Interviewer: The target is a DUF1257 domain-containing protein from Thermodesulfobacteriota, possibly just one domain of it, and the binder is a nanobody.

The target sequence is MSHFSRLKTRIVDLLFLKRALADMELEVVEGRAKIRGYLGRKMTVDLKVRTPDGYDIGFIKNGDTYEVVADWDMVRAFSQEAFVKEVTRRYAYHVVKDQLEGQEFQVVEEQRQGETVSLTLRRM

The starting nanobody is QVQLQESGGGLVQAGGSLRLSCAASGNVSSIAFIGWYRQAPGKEREFVAGISGGTLNYADSVKGRFTISRDNAKNTVYLQMNSLKPEDTAVYYCAAFLLRYFRFYWGQGTQVTVSS

The predicted pose of the binder on its target:
């Protein structure tokens, strides 16, 4: 039997969360939306990420951070761990990139080694 | 990149059988999930059956009637569909998920029509 699982994250900023999700080419519905669970259970979320299975992934702001919510048994192609790891990595990338470009640096090269991203900078 | 080519769709009477094939090419060693989804007119796409890490999964609506299998030598996944019902009428899509790129790849779909 499957159920909604809620996972607290360190994600704070909706703008960078949305950029991370767009970078992953995931279809996002912003605003109050419902996600579906097993046996037609529903949960209201602040941001919804569509999956091919129709059992979508939601984000709910709780205090300062977002929680990830889904009925993960019904998401067939990837796990909660894989999704959260990838979202978190891309979120962090966009936060760092925005801060560097706000200080007049330009990212001119990006290398990925597993979960590590290396940035090469040029002063603009 | 992964390319997926479906075949085997068609028209069949209720109670009949069809076998769908999905041939995968490109970066096939990176496929973490491969399986079948379907979309009937006016409905959302839904999961049918899939293979992830050697584990077979089926939607409740097809358990006992459909069987997914894989021929690793040919990089081909099959969906054997038995005891077909009119409600199985849909476009069937092969889908692969590559964890390395965190991306789905889709075939063009094959029509299955089950007449009563």

How does this design sit on the target?

Designer: It mainly covers two target loops, one bearing Pro52 and Asp53, the other Arg76, Ala77 and Phe78. Numbering runs sequentially along each chain and follows no antibody scheme. All structures and outcomes here come from computation, with nothing measured experimentally.

The nanobody's CDR1 lays Phe33 against the target's Arg76 and Ala77. From CDR3, Phe97 and Phe104 meet Ala77 and Phe78, Phe102 reaches a neighbouring, largely helical patch, and Arg103 pairs with the target's Glu25. In the framework, Tyr37, Arg45 and Trp106 gather around the target's Pro52, Tyr37 also hydrogen-bonds to Asp53, and Phe47 leans on Arg76.

Interviewer: What does F33Q do in CDR1?

Designer: The variant scores far below the starting design. Phe33 offers a flat ring to the target's Arg76 and Ala77, whereas glutamine is flexible and polar. The model finds no reliable placement for the variant, so losing that packing surface is only an inferred cause.

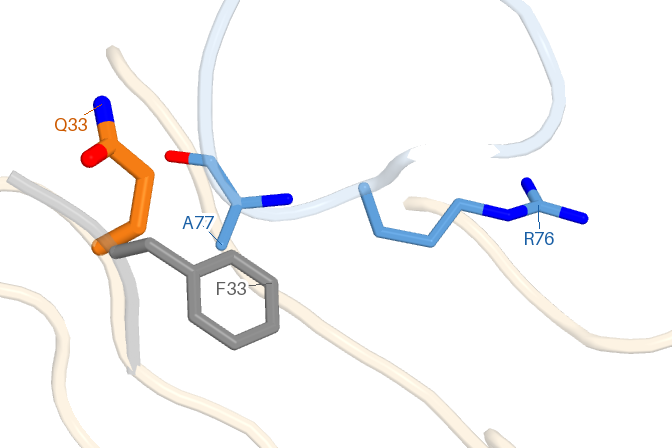
F33Q laid onto the earlier design's pose near the target's Arg76 and Ala77, with the old side chain gray, the new one orange and target residues blue. Throughout, dashed lines are the polar contacts of just the one model drawn; a bond that most other predictions lack is treated as absent in the text.

Interviewer: And F104M, in CDR3?

Designer: Predicted affinity is about unchanged, so the starting design remains the current lead. Phe104 touches the target's Pro52, Ala77 and Phe78. Methionine keeps Pro52, meets Glu25 and makes a backbone-to-backbone hydrogen bond with Met24.

The whole pose moves, too. The binder's Phe33 leaves Arg76 and Ala77 for Pro52, which Tyr37 lets go, while the binder's Ala32 reaches Ala77 and its Ser52 hydrogen-bonds to Asp53. Gains and losses seem to cancel.

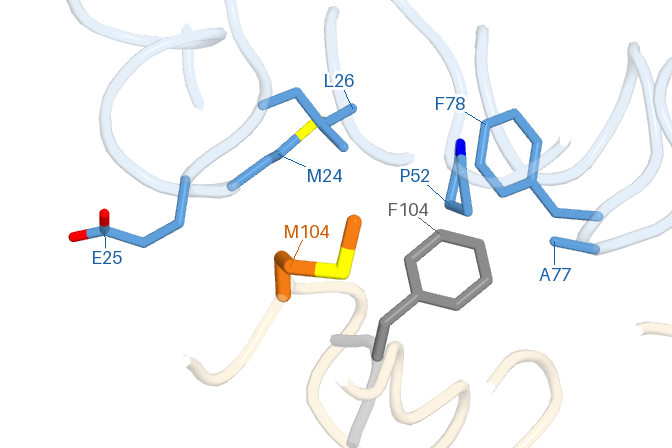
F104M with the target's Met24, Glu25, Leu26, Pro52, Ala77 and Phe78.

Interviewer: How does F102Y fare in the same loop?

Designer: It is far less likely to bind, by the model. Phe102 nestles among the target's Met24, Phe78, Ala82, Phe83 and Glu86, and with tyrosine no dependable pose emerges. The only addition is a hydroxyl, which may be too bulky or too polar for this mostly hydrophobic patch.

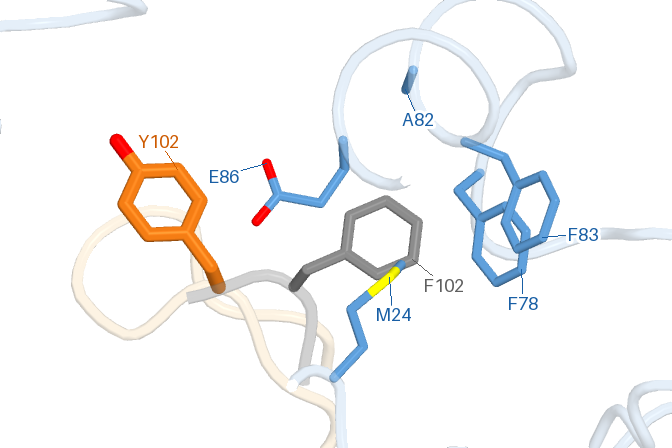
F102Y laid onto the earlier design's pose, with the target's Met24, Phe78, Ala82, Phe83 and Glu86.

Interviewer: What about S52E, in CDR2?

Designer: The modelled interaction gets stronger, and this variant becomes the current lead. The binder's Ser52 has no lasting contact with the target, while the longer glutamate just grazes Arg76, Ala77 and Phe78. A negative charge near Arg76 could be favorable, but no salt bridge appears, so that explanation is tentative.

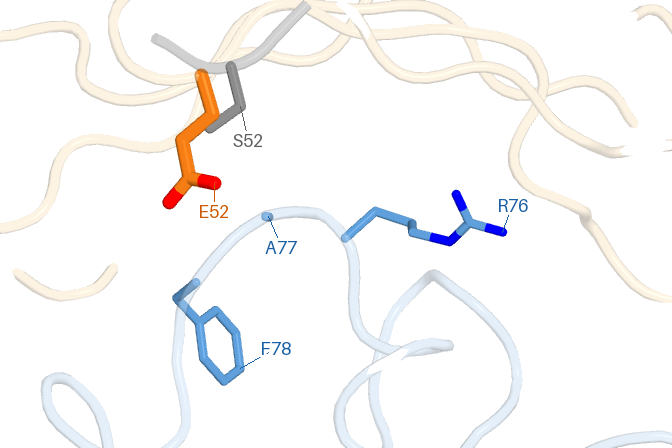
S52E with the target's Arg76, Ala77 and Phe78.

Interviewer: With S52E in place, what comes of F33I?

Designer: Predicted affinity decreases sharply. The ring against the target's Arg76 and Ala77 is gone, and the model cannot settle on a complex. Isoleucine is hydrophobic but branched, which suggests that a greasy side chain alone cannot replace a flat face here.

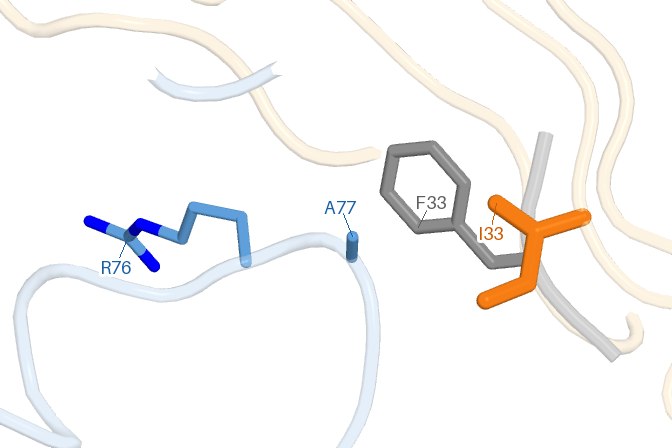
F33I with the target's Arg76 and Ala77.

Interviewer: And F33K?

Designer: This variant is predicted to bind far more weakly than the current lead, and its placement is uncertain. Lysine removes the ring that meets the target's Arg76 and Ala77. Its positive charge might also repel the arginine, though uncharged replacements fare badly too.

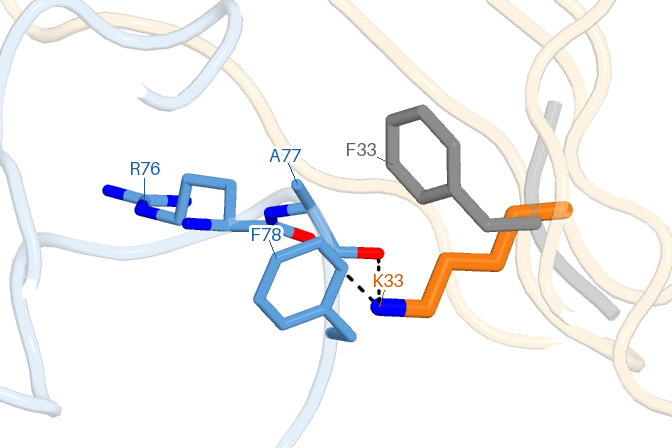
F33K with the target's Arg76, Ala77 and Phe78.

Interviewer: What happens with F33V?

Designer: It scores far below the current lead, with no trustworthy pose. Valine is shorter than isoleucine and similarly branched, so it probably cannot span the target's Arg76 and Ala77 as phenylalanine does.

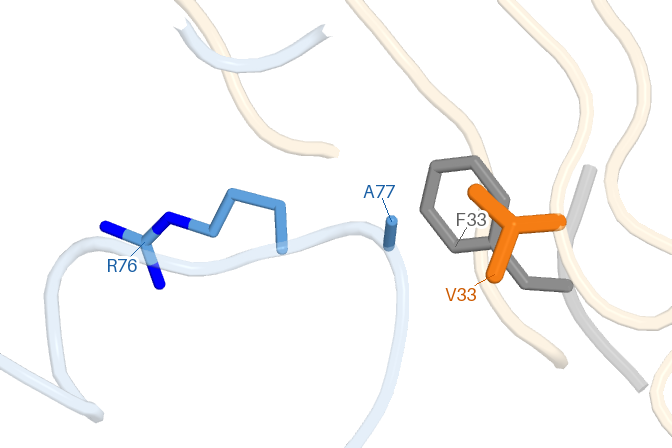
F33V with the target's Arg76 and Ala77.

Interviewer: How does F102Y behave alongside S52E?

Designer: The modelled interaction gets much weaker. In the current lead, Phe102 lies against the target's Met24, Leu26, Phe78, Phe83 and Glu86, a slightly different but still largely nonpolar set. Tyrosine again leaves the model without a convincing complex, so S52E does not make the hydroxyl tolerable.

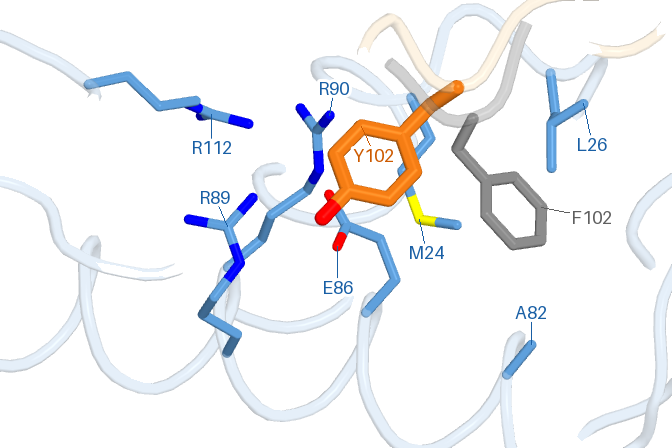
F102Y laid onto the earlier design's pose, with target residues including Met24, Leu26, Ala82 and Glu86.

Interviewer: And F33Q on that same background?

Designer: By the model, it is much less likely to bind. Phe33 still rests on the target's Arg76 and Ala77 in the current lead, and glutamine gives no secure pose. Whatever the binder's Glu52 adds near that loop, it apparently cannot cover for the ring.

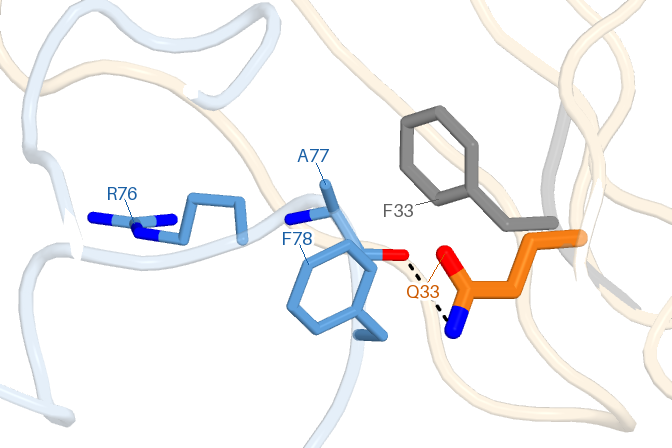
F33Q with the target's Arg76, Ala77 and Phe78.

Interviewer: What is the effect of F102L?

Designer: There is a large decrease in predicted affinity. Leucine is nonpolar, like the target's Met24, Leu26, Phe78 and Phe83 around this position, yet the variant cannot be placed reliably. Together with the tyrosine result, that suggests the patch needs phenylalanine's particular size and shape.

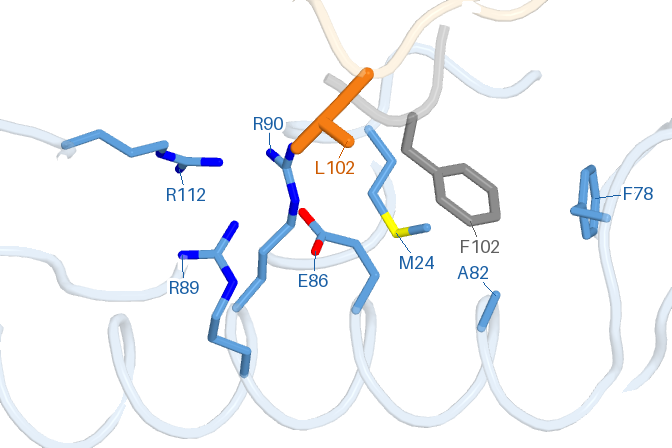
F102L laid onto the earlier design's pose, with target residues including Met24, Phe78, Ala82 and Glu86.

Interviewer: What does R103H do next door?

Designer: It is predicted to bind more weakly, so the current lead stands. Arg103 forms a salt bridge with the target's Glu25. Histidine still touches that glutamate and hydrogen-bonds to it, but is shorter and mostly uncharged at neutral pH. The hydrogen bond seems to be only a partial substitute for the charge pair.

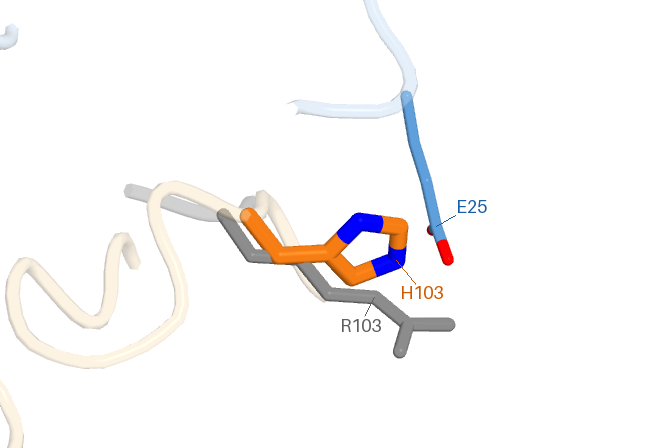
R103H with the target's Glu25.

Interviewer: How about F102N?

Designer: The variant scores far below the current lead, and no credible pose is found. Asparagine is small and polar, so it would probably leave the target's Met24, Leu26, Phe78 and Phe83 poorly covered while bringing an amide into hydrophobic surroundings.

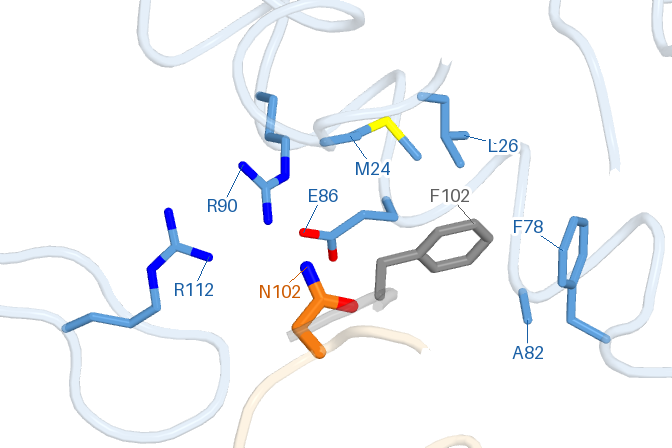
F102N laid onto the earlier design's pose, with target residues including Met24, Leu26, Phe78 and Glu86.

Interviewer: What does the model make of F33T?

Designer: The modelled interaction gets far weaker, and this time there are contacts to compare. Where Phe33 meets both Arg76 and Ala77 of the target, threonine only brushes Ala77. The binder's Phe97 loses its contact with Ala77 as well, so the ring at 33 may help seat its neighbours on this loop.

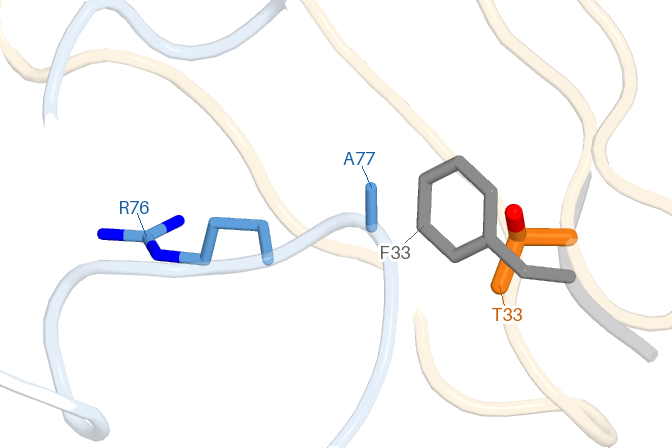
F33T with the target's Arg76 and Ala77.

Interviewer: And F104L, in CDR3?

Designer: Predicted affinity decreases steeply. Phe104 bridges two target loops, touching Pro52 on one and Ala77 and Phe78 on the other, but leucine keeps only Pro52. The binder's Phe33 also comes off Arg76, and Phe97 off Ala77. Methionine loses the bridge too, but picks up other contacts in a shifted pose. Leucine gains none, which may explain the difference.

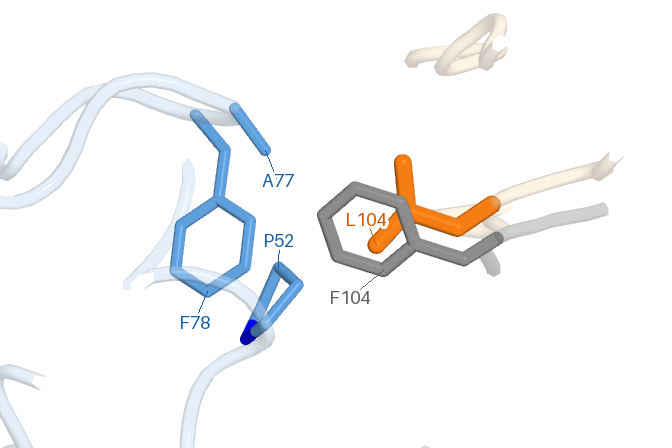
F104L with the target's Pro52, Ala77 and Phe78.

Interviewer: What does A32S do in CDR1?

Designer: It scores above the current lead and takes its place, so A32S is carried forward with S52E. Neither alanine nor serine makes a persistent contact with the target, so the contacts don't explain the gain. An effect on the loop that presents the binder's Phe33 is possible, but speculative.

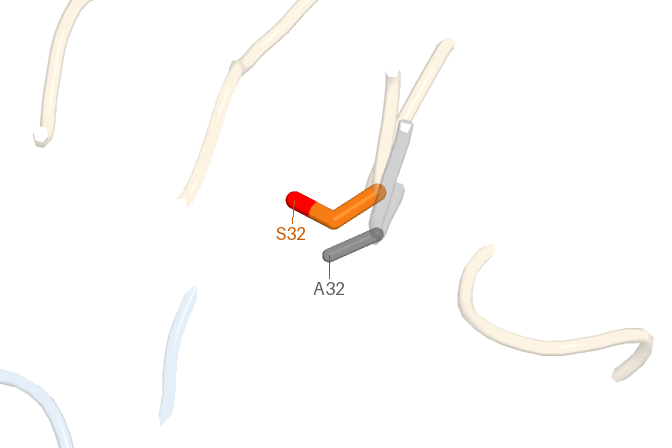
A32S, with no target residue close enough to be drawn.

Interviewer: What follows from F97R, in CDR3?

Designer: The variant is less likely to bind, by the model, and is not kept. Phe97 touches the target's Ala77 and Phe78, while arginine holds only Phe78, and the binder's Phe33 slips off Arg76. Elsewhere, the binder's Tyr58 gains a hydrogen bond to Arg76 involving the backbone, and its Arg100 meets Glu86 in a salt bridge. Those polar gains apparently fall short of repaying the lost aromatic packing.

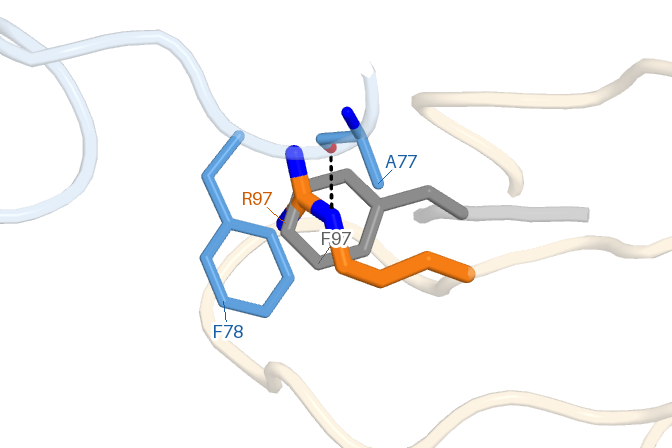
F97R with the target's Ala77 and Phe78.

Interviewer: How does F104Y compare?

Designer: It is predicted to bind more tightly and becomes the current lead. Tyrosine keeps the ring and touches the same target residues as phenylalanine: Pro52, Ala77 and Phe78. No new hydrogen bond appears, so the contacts leave the benefit unexplained. The hydroxyl does seem to be accommodated here, unlike at the binder's position 102.

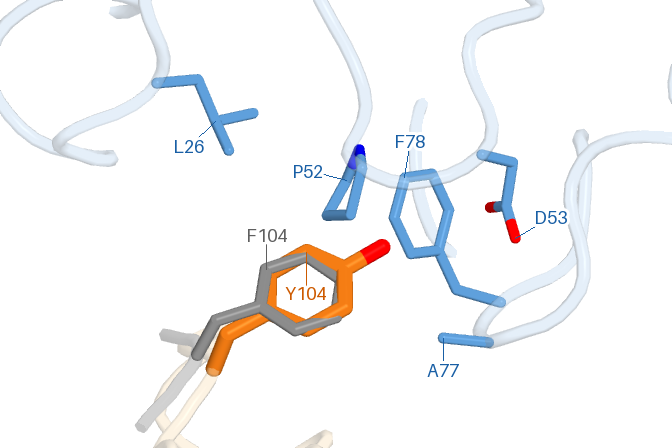
F104Y with the target's Leu26, Pro52, Asp53, Ala77 and Phe78.

Interviewer: And F33I, on top of A32S/S52E/F104Y?

Designer: Predicted affinity decreases greatly, and the current lead is retained. Phe33 still covers the target's Arg76 and Ala77, and isoleucine once more yields no reliable complex. The accumulated edits do not seem to ease the need for that ring.

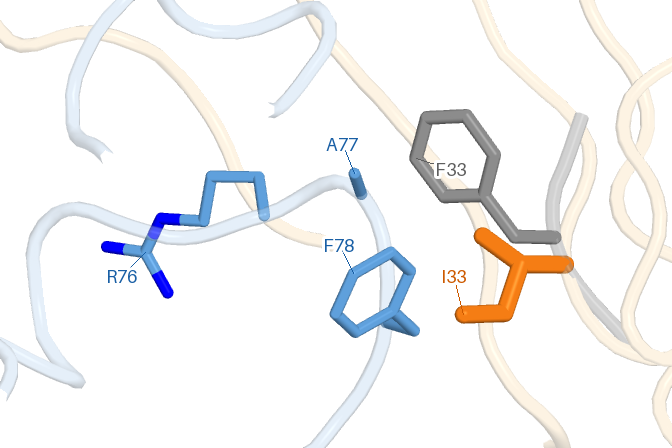
F33I with the target's Arg76, Ala77 and Phe78.

Interviewer: Which design is best overall?

Designer: The one carrying A32S/S52E/F104Y, which scores far above the start and has a confidently predicted interface. Most of the original contacts persist. The framework's Asp60 now hydrogen-bonds to the target's Tyr38, and Arg45 no longer shows its contact with Pro52, though neither change can be assigned to one edit.

Its sequence is QVQLQESGGGLVQAGGSLRLSCAASGNVSSISFIGWYRQAPGKEREFVAGIEGGTLNYADSVKGRFTISRDNAKNTVYLQMNSLKPEDTAVYYCAAFLLRYFRYYWGQGTQVTVSS

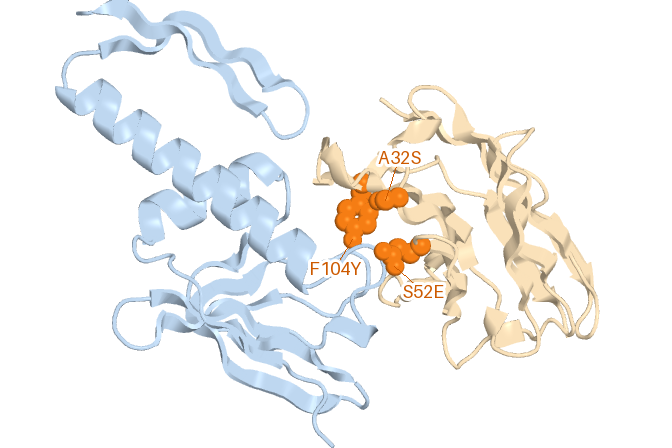
The whole final complex, with the target pale blue, the binder pale orange and the side chains that differ from the start as orange spheres.

Interviewer: So what does this target want from a binder?

Designer: The predictions favor aromatic rings around the target's Arg76, Ala77 and Phe78. That means phenylalanine at binder positions 33 and 97, and a ring at 104 reaching across to Pro52, with tyrosine preferred. Position 102 favors phenylalanine for the hydrophobic patch around the target's Met24 and Phe83, and 103 favors arginine opposite Glu25. The framework's Tyr37, Phe47 and Trp106 stay in contact, though they are never varied. At the margins, glutamate at 52 and serine at 32 improve the predictions for less certain reasons.

The predictions argue most strongly against branched, polar or charged side chains in place of the ring at 33, tyrosine, leucine or asparagine at 102, and leucine at 104. Arginine at 97 and histidine at 103 carry smaller but clear predicted costs.